# Mutations in a nanobody modelled against BgcI subunit beta

The target is subunit beta of the restriction enzyme BgcI from *Streptococcus mitis*.

Target sequence: MKNRKWKEFRLAELFQVKRGKRLVESSRIAGMRPFITAGFHNSGIASFIANSEQEIFPKNTITIDMFANAFYRNYSYSAEDNILVLINDDISENCKLFITSVFDNANQFSYGKQYRLGNFKRQKIMLPVTNYGTPDWAFMEEYVQIKLNKIKSRLPIDFLDQIK

Starting nanobody, numbered sequentially rather than by an antibody scheme: QVQLAESGGGLVQPGGSLRLSCSASGGTSSLEIMGWYRQAPGKQRELVASILLYNGGITNYADSVKGRFTISRDNVEKRVYLEMNNLKPEDTAVYYCNAANFYNQYWGQGTQVTVSS

The predicted pose of the binder on its target:
Amino acid sequence: MKNRKWKEFRLAELFQVKRGKRLVESSRIAGMRPFITAGFHNSGIASFIANSEQEIFPKNTITIDMFANAFYRNYSYSAEDNILVLINDDISENCKLFITSVFDNANQFSYGKQYRLGNFKRQKIMLPVTNYGTPDWAFMEEYVQIKLNKIKSRLPIDFLDQIK
Amino acid sequence: QVQLAESGGGLVQPGGSLRLSCSASGGTSSLEIMGWYRQAPGKQRELVASILLYNGGITNYADSVKGRFTISRDNVEKRVYLEMNNLKPEDTAVYYCNAANFYNQYWGQGTQVTVSS
Repeated sequence: MKNRKWKEFRLAELFQVKRGKRLVESSRIAGMRPFITAGFHNSGIASFIANSEQEIFPKNTITIDMFANAFYRNYSYSAEDNILVLINDDISENCKLFITSVFDNANQFSYGKQYRLGNFKRQKIMLPVTNYGTPDWAFMEEYVQIKLNKIKSRLPIDFLDQIK
Repeated sequence: QVQLAESGGGLVQPGGSLRLSCSASGGTSSLEIMGWYRQAPGKQRELVASILLYNGGITNYADSVKGRFTISRDNVEKRVYLEMNNLKPEDTAVYYCNAANFYNQYWGQGTQVTVSS
């Protein structure tokens, strides 16, 4: 990060937030739509559903589960009620990947102490800043693109699907 | 408009194998998931297998085909394969390729798979 200045930003000032809706396992109809629940396994994809009553969230969003695991979503999905969905169409994919990578609260939360909407509203993250003290979106974009290009030159093609 | 083309169906004896292929063309950059459904006469169309086109290619299978069928994809193109092993008479159906995103689903014309002595 080349001695660049960093500043705290409120996550709630960067993203609109929505919540998923409870869908117990016995009510899930098999389909092709990813269904997100809390946990790290398969990026939180617990099953694939077709339930029409579930809200479908668009790609290019971030989810935060009750353990404070954050995942960038480059596909549409539905989510359980303990999943927060962060939305801002003006922030690029690479900048969202950057934000997801600097978000780290997983060790502070458990079944007994869950990450909820109140935690999101108080959440701050450290981001690189311009000379004017605003988030340096151009730097974050370029940083992630350079990382992606290095990964492409070294890795099997299946890892590239994880990013794009 | 996305178009799907299936191939690989046919007649096979019980215990045999087939490999289905599905290619997507026309506006495919928006596709998020591809997979296979099947429909036997007098039955509802049912999901067989699907694969997410992002995130390392996470797969999903119907319980009735787990361990016998494998879905995979071409890393570069919007193409998927269904490798069907140890086929049983109850696998007889028209198999349809399906592709989807947030807004739309697209269906192929179907390919017949018949498992018979």

Nothing here is measured in a laboratory: the structures and the effects of the mutations are all computed predictions.

## Step 1. S29D, I33L and G56D

Binder I33, in CDR1, rests against target M32 and F48, while S29 (CDR1) and G56 (CDR2) have no stable partner. With S29D, I33L and G56D, the binder is predicted to underperform the starting design by a wide margin.

L33 keeps target M32 but loses F48. D29 grazes target K59, D56 hydrogen-bonds to target S43, and binder I58 gains target I45. The added contacts apparently fail to offset a cost that cannot be assigned to one mutation. The starting design remains the current lead.

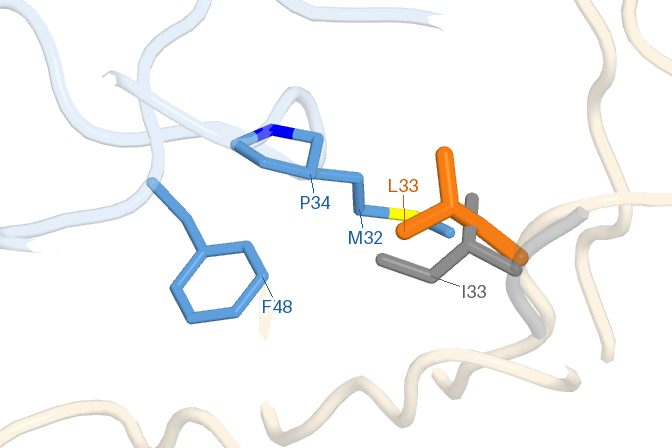
I33L beside target M32, P34 and F48, with the old side chain in gray, the new one in orange and target residues in blue. These views use one predicted model apiece and draw its polar contacts as dashes; some don't hold up in repeat predictions, and the text doesn't count them.

## Step 2. E32Q

Binder E32, in CDR1, lies against target Y75 and S76 and hydrogen-bonds to that serine, including its backbone. The binder carrying E32Q falls far below the current lead in predicted binding.

The variant cannot be placed reliably on the target. Glutamine keeps the size of glutamate but loses the charge and trades an acceptor for a donor, so the hydrogen bonds may need a carboxylate.

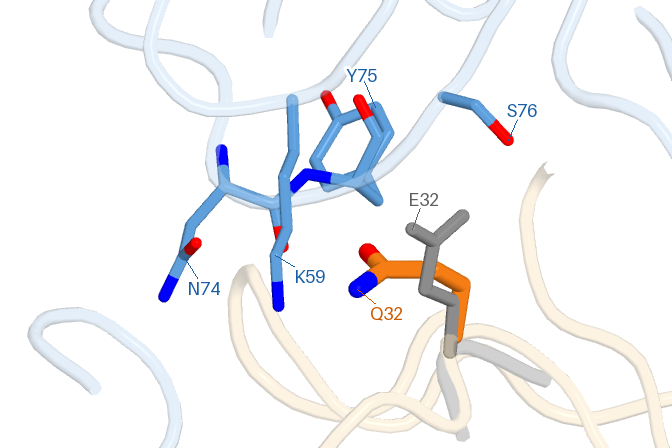
E32Q overlaid on the earlier pose, near target K59, N74, Y75 and S76.

## Step 3. G35D, L53F and Y54H

Binder G35 (CDR1) grazes target M32. In CDR2, L53 has no stable partner and Y54 leans on target N74 and Y75. Taken together, G35D, L53F and Y54H appear to disfavor modelled binding strongly.

No dependable pose emerges to show why. A charge beside the nonpolar target M32 is one possible cause, but no mutation is isolated.

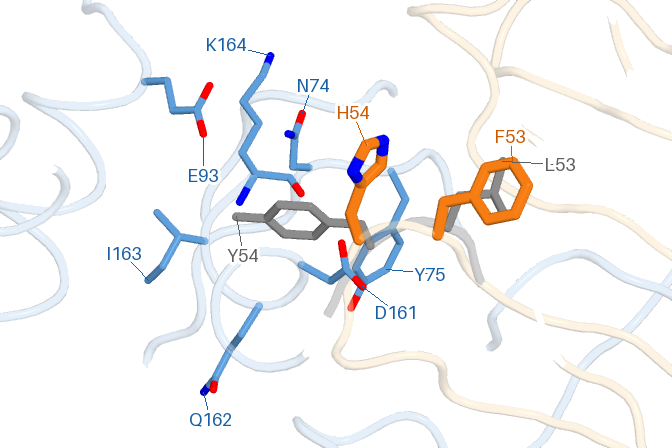
Y54H and L53F overlaid on the earlier pose, with target residues including N74, Y75 and D161.

## Step 4. Y54L, I58Y and F102P

In the binder's CDR2, Y54 contacts target N74 and Y75, and I58 contacts target F48. F102, in CDR3, covers target I56, F57, P58 and S76. Once Y54L, I58Y and F102P are made, the predicted interaction is severely undermined.

The new contacts are uncertain. Three interface side chains change at once, and proline may also distort CDR3.

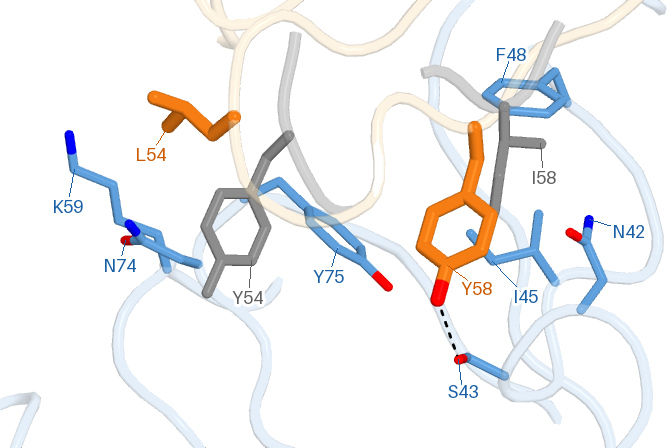
I58Y and Y54L with target residues including I45, F48, N74 and Y75.

## Step 5. I33L

I33L now comes alone, replacing the binder isoleucine that touches target M32 and F48. The variant is predicted to underperform the current lead substantially.

L33 contacts target M32 and P34 and leaves F48. Moving the branch point one carbon outward probably gives a poorly fitting shape. This mutation could be enough to account for step 1.

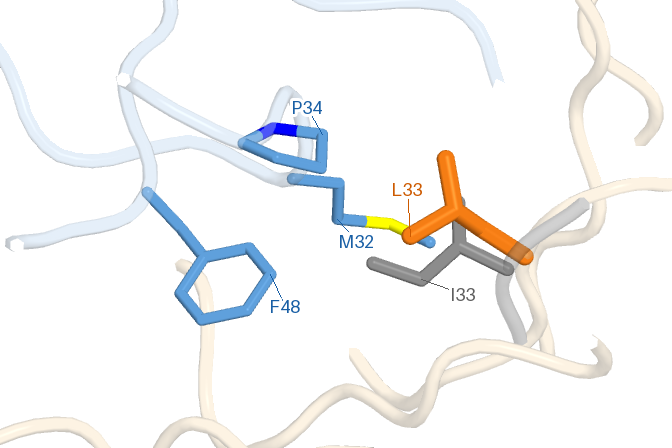
I33L with target M32, P34 and F48.

## Step 6. F102V

F102V removes the CDR3 ring that spans target I56, F57, P58 and S76. The binder carrying it is expected to bind far less well than the current lead.

V102 reaches only target I56 and S76. Valine is still hydrophobic, but it seems too short to cover this patch.

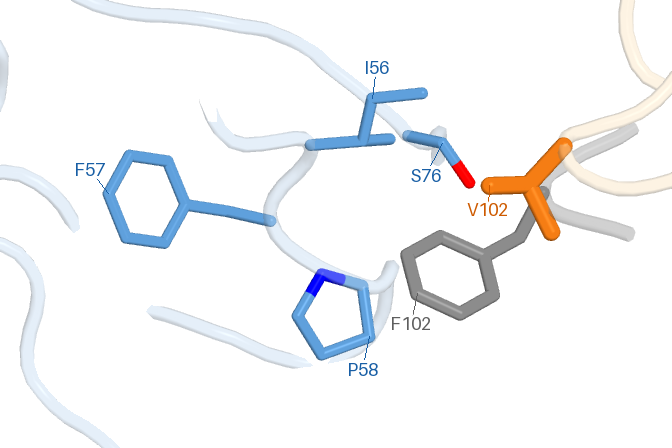
F102V with target I56, F57, P58 and S76.

## Step 7. I33A

I33A trims the binder side chain resting on target M32 and F48 to a methyl group. Taken on its own, it appears roughly neutral for predicted binding and is not carried forward.

A33 retains only target M32. Binder E32 also loses its packing against target Y75 and S76, and binder L47 loses target M32. Since alanine gives up target F48 at little cost, the leucine penalty more likely reflects misplaced bulk than that missing contact.

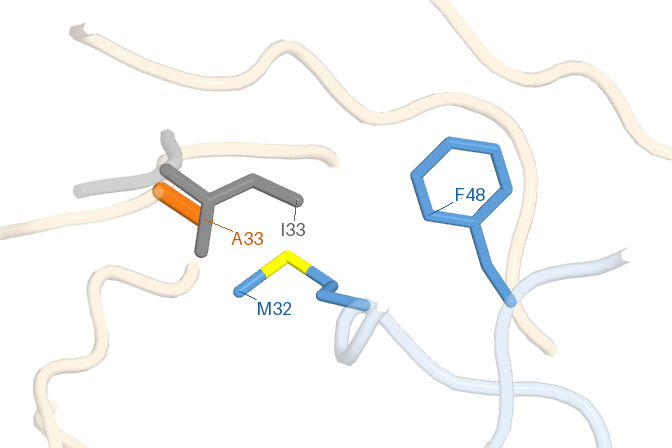
I33A with target M32 and F48.

## Step 8. S50G

Binder S50, in CDR2, sits against target M32. Once S50G is made, the predicted interaction is strengthened, and the variant becomes the current lead.

G50 only brushes target M32 and F48. Binder L47 gains target A30, binder I58 shifts from target F48 to I45, and binder N98 loosens from target M32. Removing the side chain may let the surfaces settle differently.

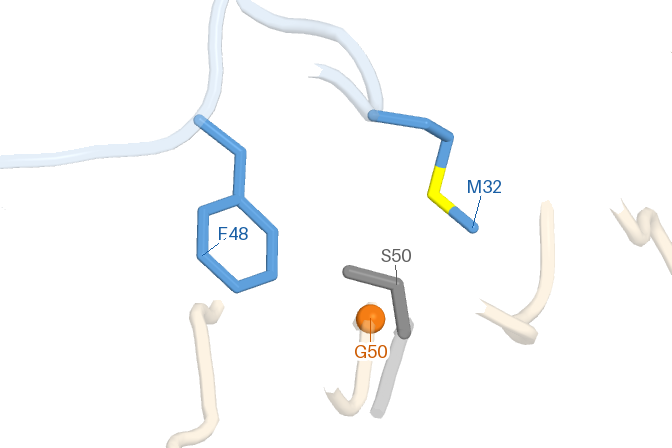
S50G with target M32 and F48.

## Step 9. G35M, L52Y and N101S

Binder G35 grazes target M32, L52 (CDR2) rests on target Y75, and N101 (CDR3) brushes target S76. With G35M, L52Y and N101S, the binder is predicted to perform far below the current lead.

Its position on the target is unresolved. Larger side chains at binder positions 35 and 52 could crowd the interface, although no contacts are available to confirm this.

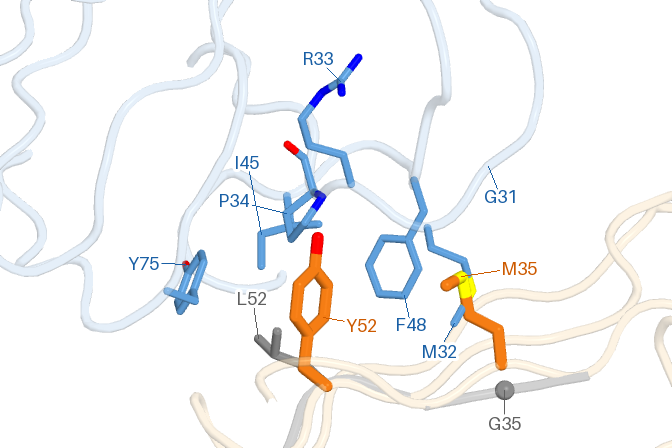
L52Y and G35M overlaid on the earlier pose, with target residues including M32, F48 and Y75.

## Step 10. G35S, L52K and N98P

Binder G35 and N98 (CDR3) both lightly touch target M32, and L52 lies against target Y75. The binder carrying G35S, L52K and N98P greatly underperforms the current lead in computed binding.

There is again no reliable pose. Lysine may pay to bury its charge, and proline may disturb the strand entering CDR3, but the effects cannot be separated.

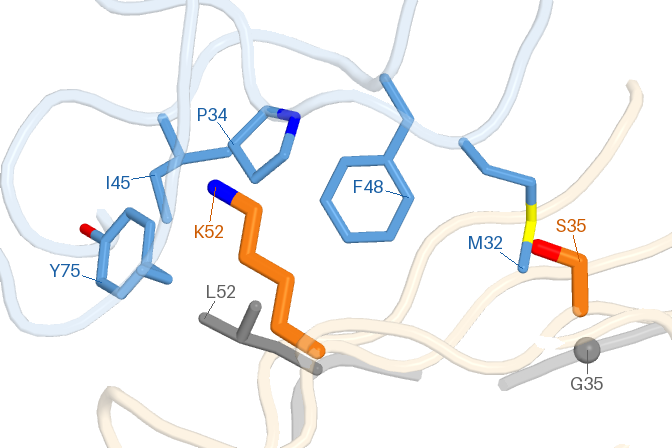
L52K and G35S overlaid on the earlier pose, with target residues including M32, F48 and Y75.

## Step 11. I33A, N101S and F102Y

Binder I33 contacts target M32 and F48, N101 brushes target S76, and F102 covers target I56, F57, P58 and S76. As a set, I33A, N101S and F102Y appear highly unfavorable for predicted binding.

A33 scarcely reaches target M32, and S101 has no stable partner. Y102 hydrogen-bonds to the backbone of target I56 and keeps the patch except for F57. The cause is not isolated, and I33A may be less tolerable now that binder position 50 also offers target M32 little support.

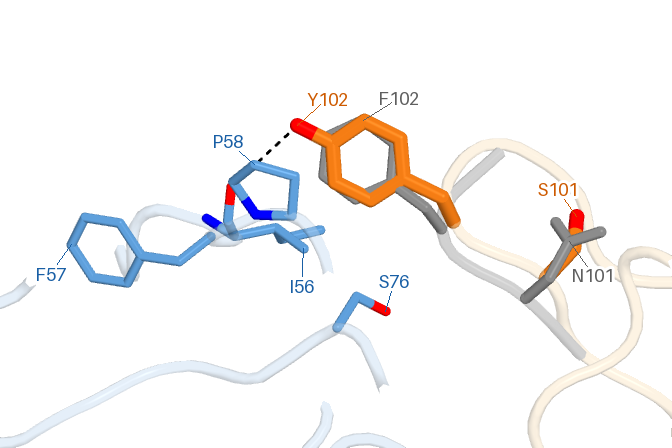
F102Y and N101S with target I56, F57, P58 and S76.

## Step 12. A100M

Binder A100, in CDR3, makes no lasting contact with the target. Once A100M is made, the predicted interaction stays about as it is in the current lead, which is retained.

M100 reaches target M32. The added nonpolar contact may only balance the cost of ordering a flexible side chain.

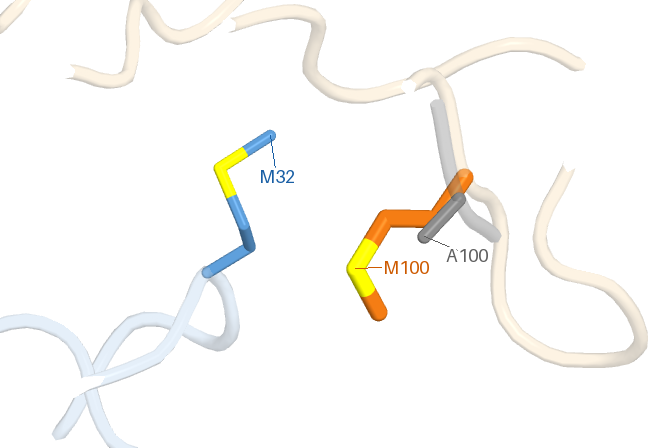
A100M with target M32.

## Step 13. G56Q, A100L and F102R

Binder G56 and A100 lack stable partners, whereas F102 covers target I56, F57, P58 and S76. With G56Q, A100L and F102R, the binder is predicted to outperform the current lead, and all three are carried forward.

R102 keeps that whole patch and hydrogen-bonds to the backbone of target I56. L100 meets target M32, and Q56 grazes target Q162. Binder I58 regains target F48, and binder N101 forms a backbone hydrogen bond with target R33. Arginine plausibly supplies the reach that valine lacks, but no single mutation can be credited.

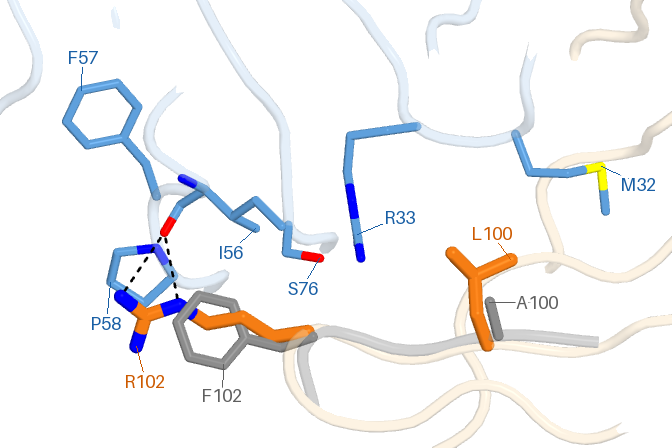
F102R and A100L with target M32, R33, I56, F57, P58 and S76.

## Step 14. G50S, Y54D and L100M

In the current lead, G50 brushes target M32, Y54 now only grazes target N74 and D161, and L100 rests on target M32. The binder carrying G50S, Y54D and L100M outperforms the current lead in predicted binding and replaces it.

S50 again sits against target M32, D54 contacts target Y75, and M100 spans target M32 and R33. Binder Q56 gains a hydrogen bond to target S43, and binder N98 closes on target M32. The contacts that binder I58 and N101 gained in step 13 are lost.

Fuller enclosure of target M32 may help, as may Y54D. Since S50G was favorable earlier, serine either suits this new context or has its cost outweighed.

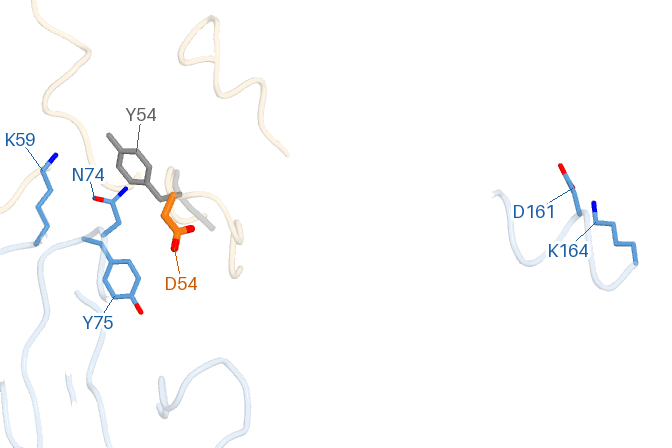
Y54D with target K59, N74, Y75, D161 and K164.

## Step 15. Q56R, T59F and M100T

Binder Q56 hydrogen-bonds to target S43, T59 (CDR2) grazes target F48, and M100 lies across target M32 and R33. Taken together, Q56R, T59F and M100T appear to disfavor predicted binding and are not kept.

R56 preserves the hydrogen bond, and F59 still only skims target F48. The shorter T100 keeps target M32 but loses R33, which may contribute to the decline.

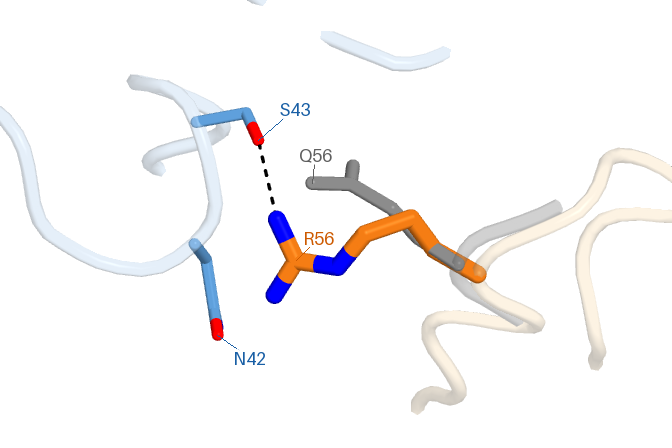
Q56R with target N42 and S43.

## What the predictions favor

The best design comes from step 14 and is predicted to bind far better than the starting nanobody. Its net mutations are Y54D, G56Q, A100M and F102R.

Final sequence: QVQLAESGGGLVQPGGSLRLSCSASGGTSSLEIMGWYRQAPGKQRELVASILLDNQGITNYADSVKGRFTISRDNVEKRVYLEMNNLKPEDTAVYYCNAMNRYNQYWGQGTQVTVSS

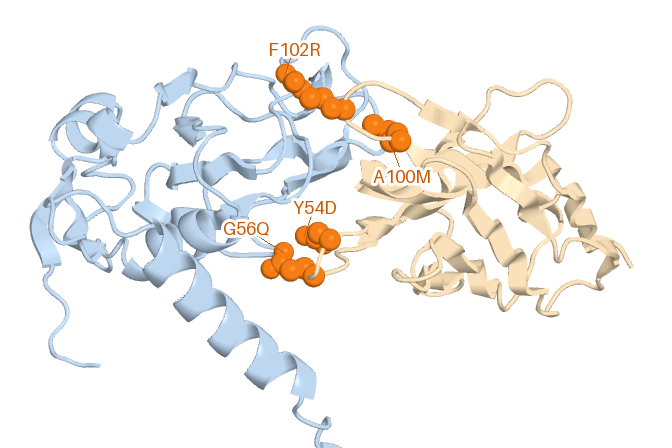
The final complex, with the target in pale blue, the binder in pale orange and side chains that differ from the start as orange spheres.

The predictions favor a largely nonpolar enclosure of target M32, formed by binder I33, S50, N98 and M100 with framework Y37 and L47. Binder I33 and N60 also hold target F48. Position 33 accepts isoleucine or, in the starting context, alanine. Position 50 is small in every lead, and the later leads carry a long nonpolar residue at 100, although methionine alone is neutral there.

At target Y75 and S76, the favored binder keeps the E32 carboxylate, with L52 and D54 against the tyrosine. Binder position 102 appears to need a large side chain, such as phenylalanine or arginine, that spans target I56, P58 and S76. Binder Q56 adds a polar contact with target S43.

The clearest mutations to avoid are E32Q, I33L and F102V, each of which sharply lowers predicted binding on its own. Replacing binder G35 or L52, or putting proline in CDR3, also looks unfavorable, though that evidence comes only from combined mutations.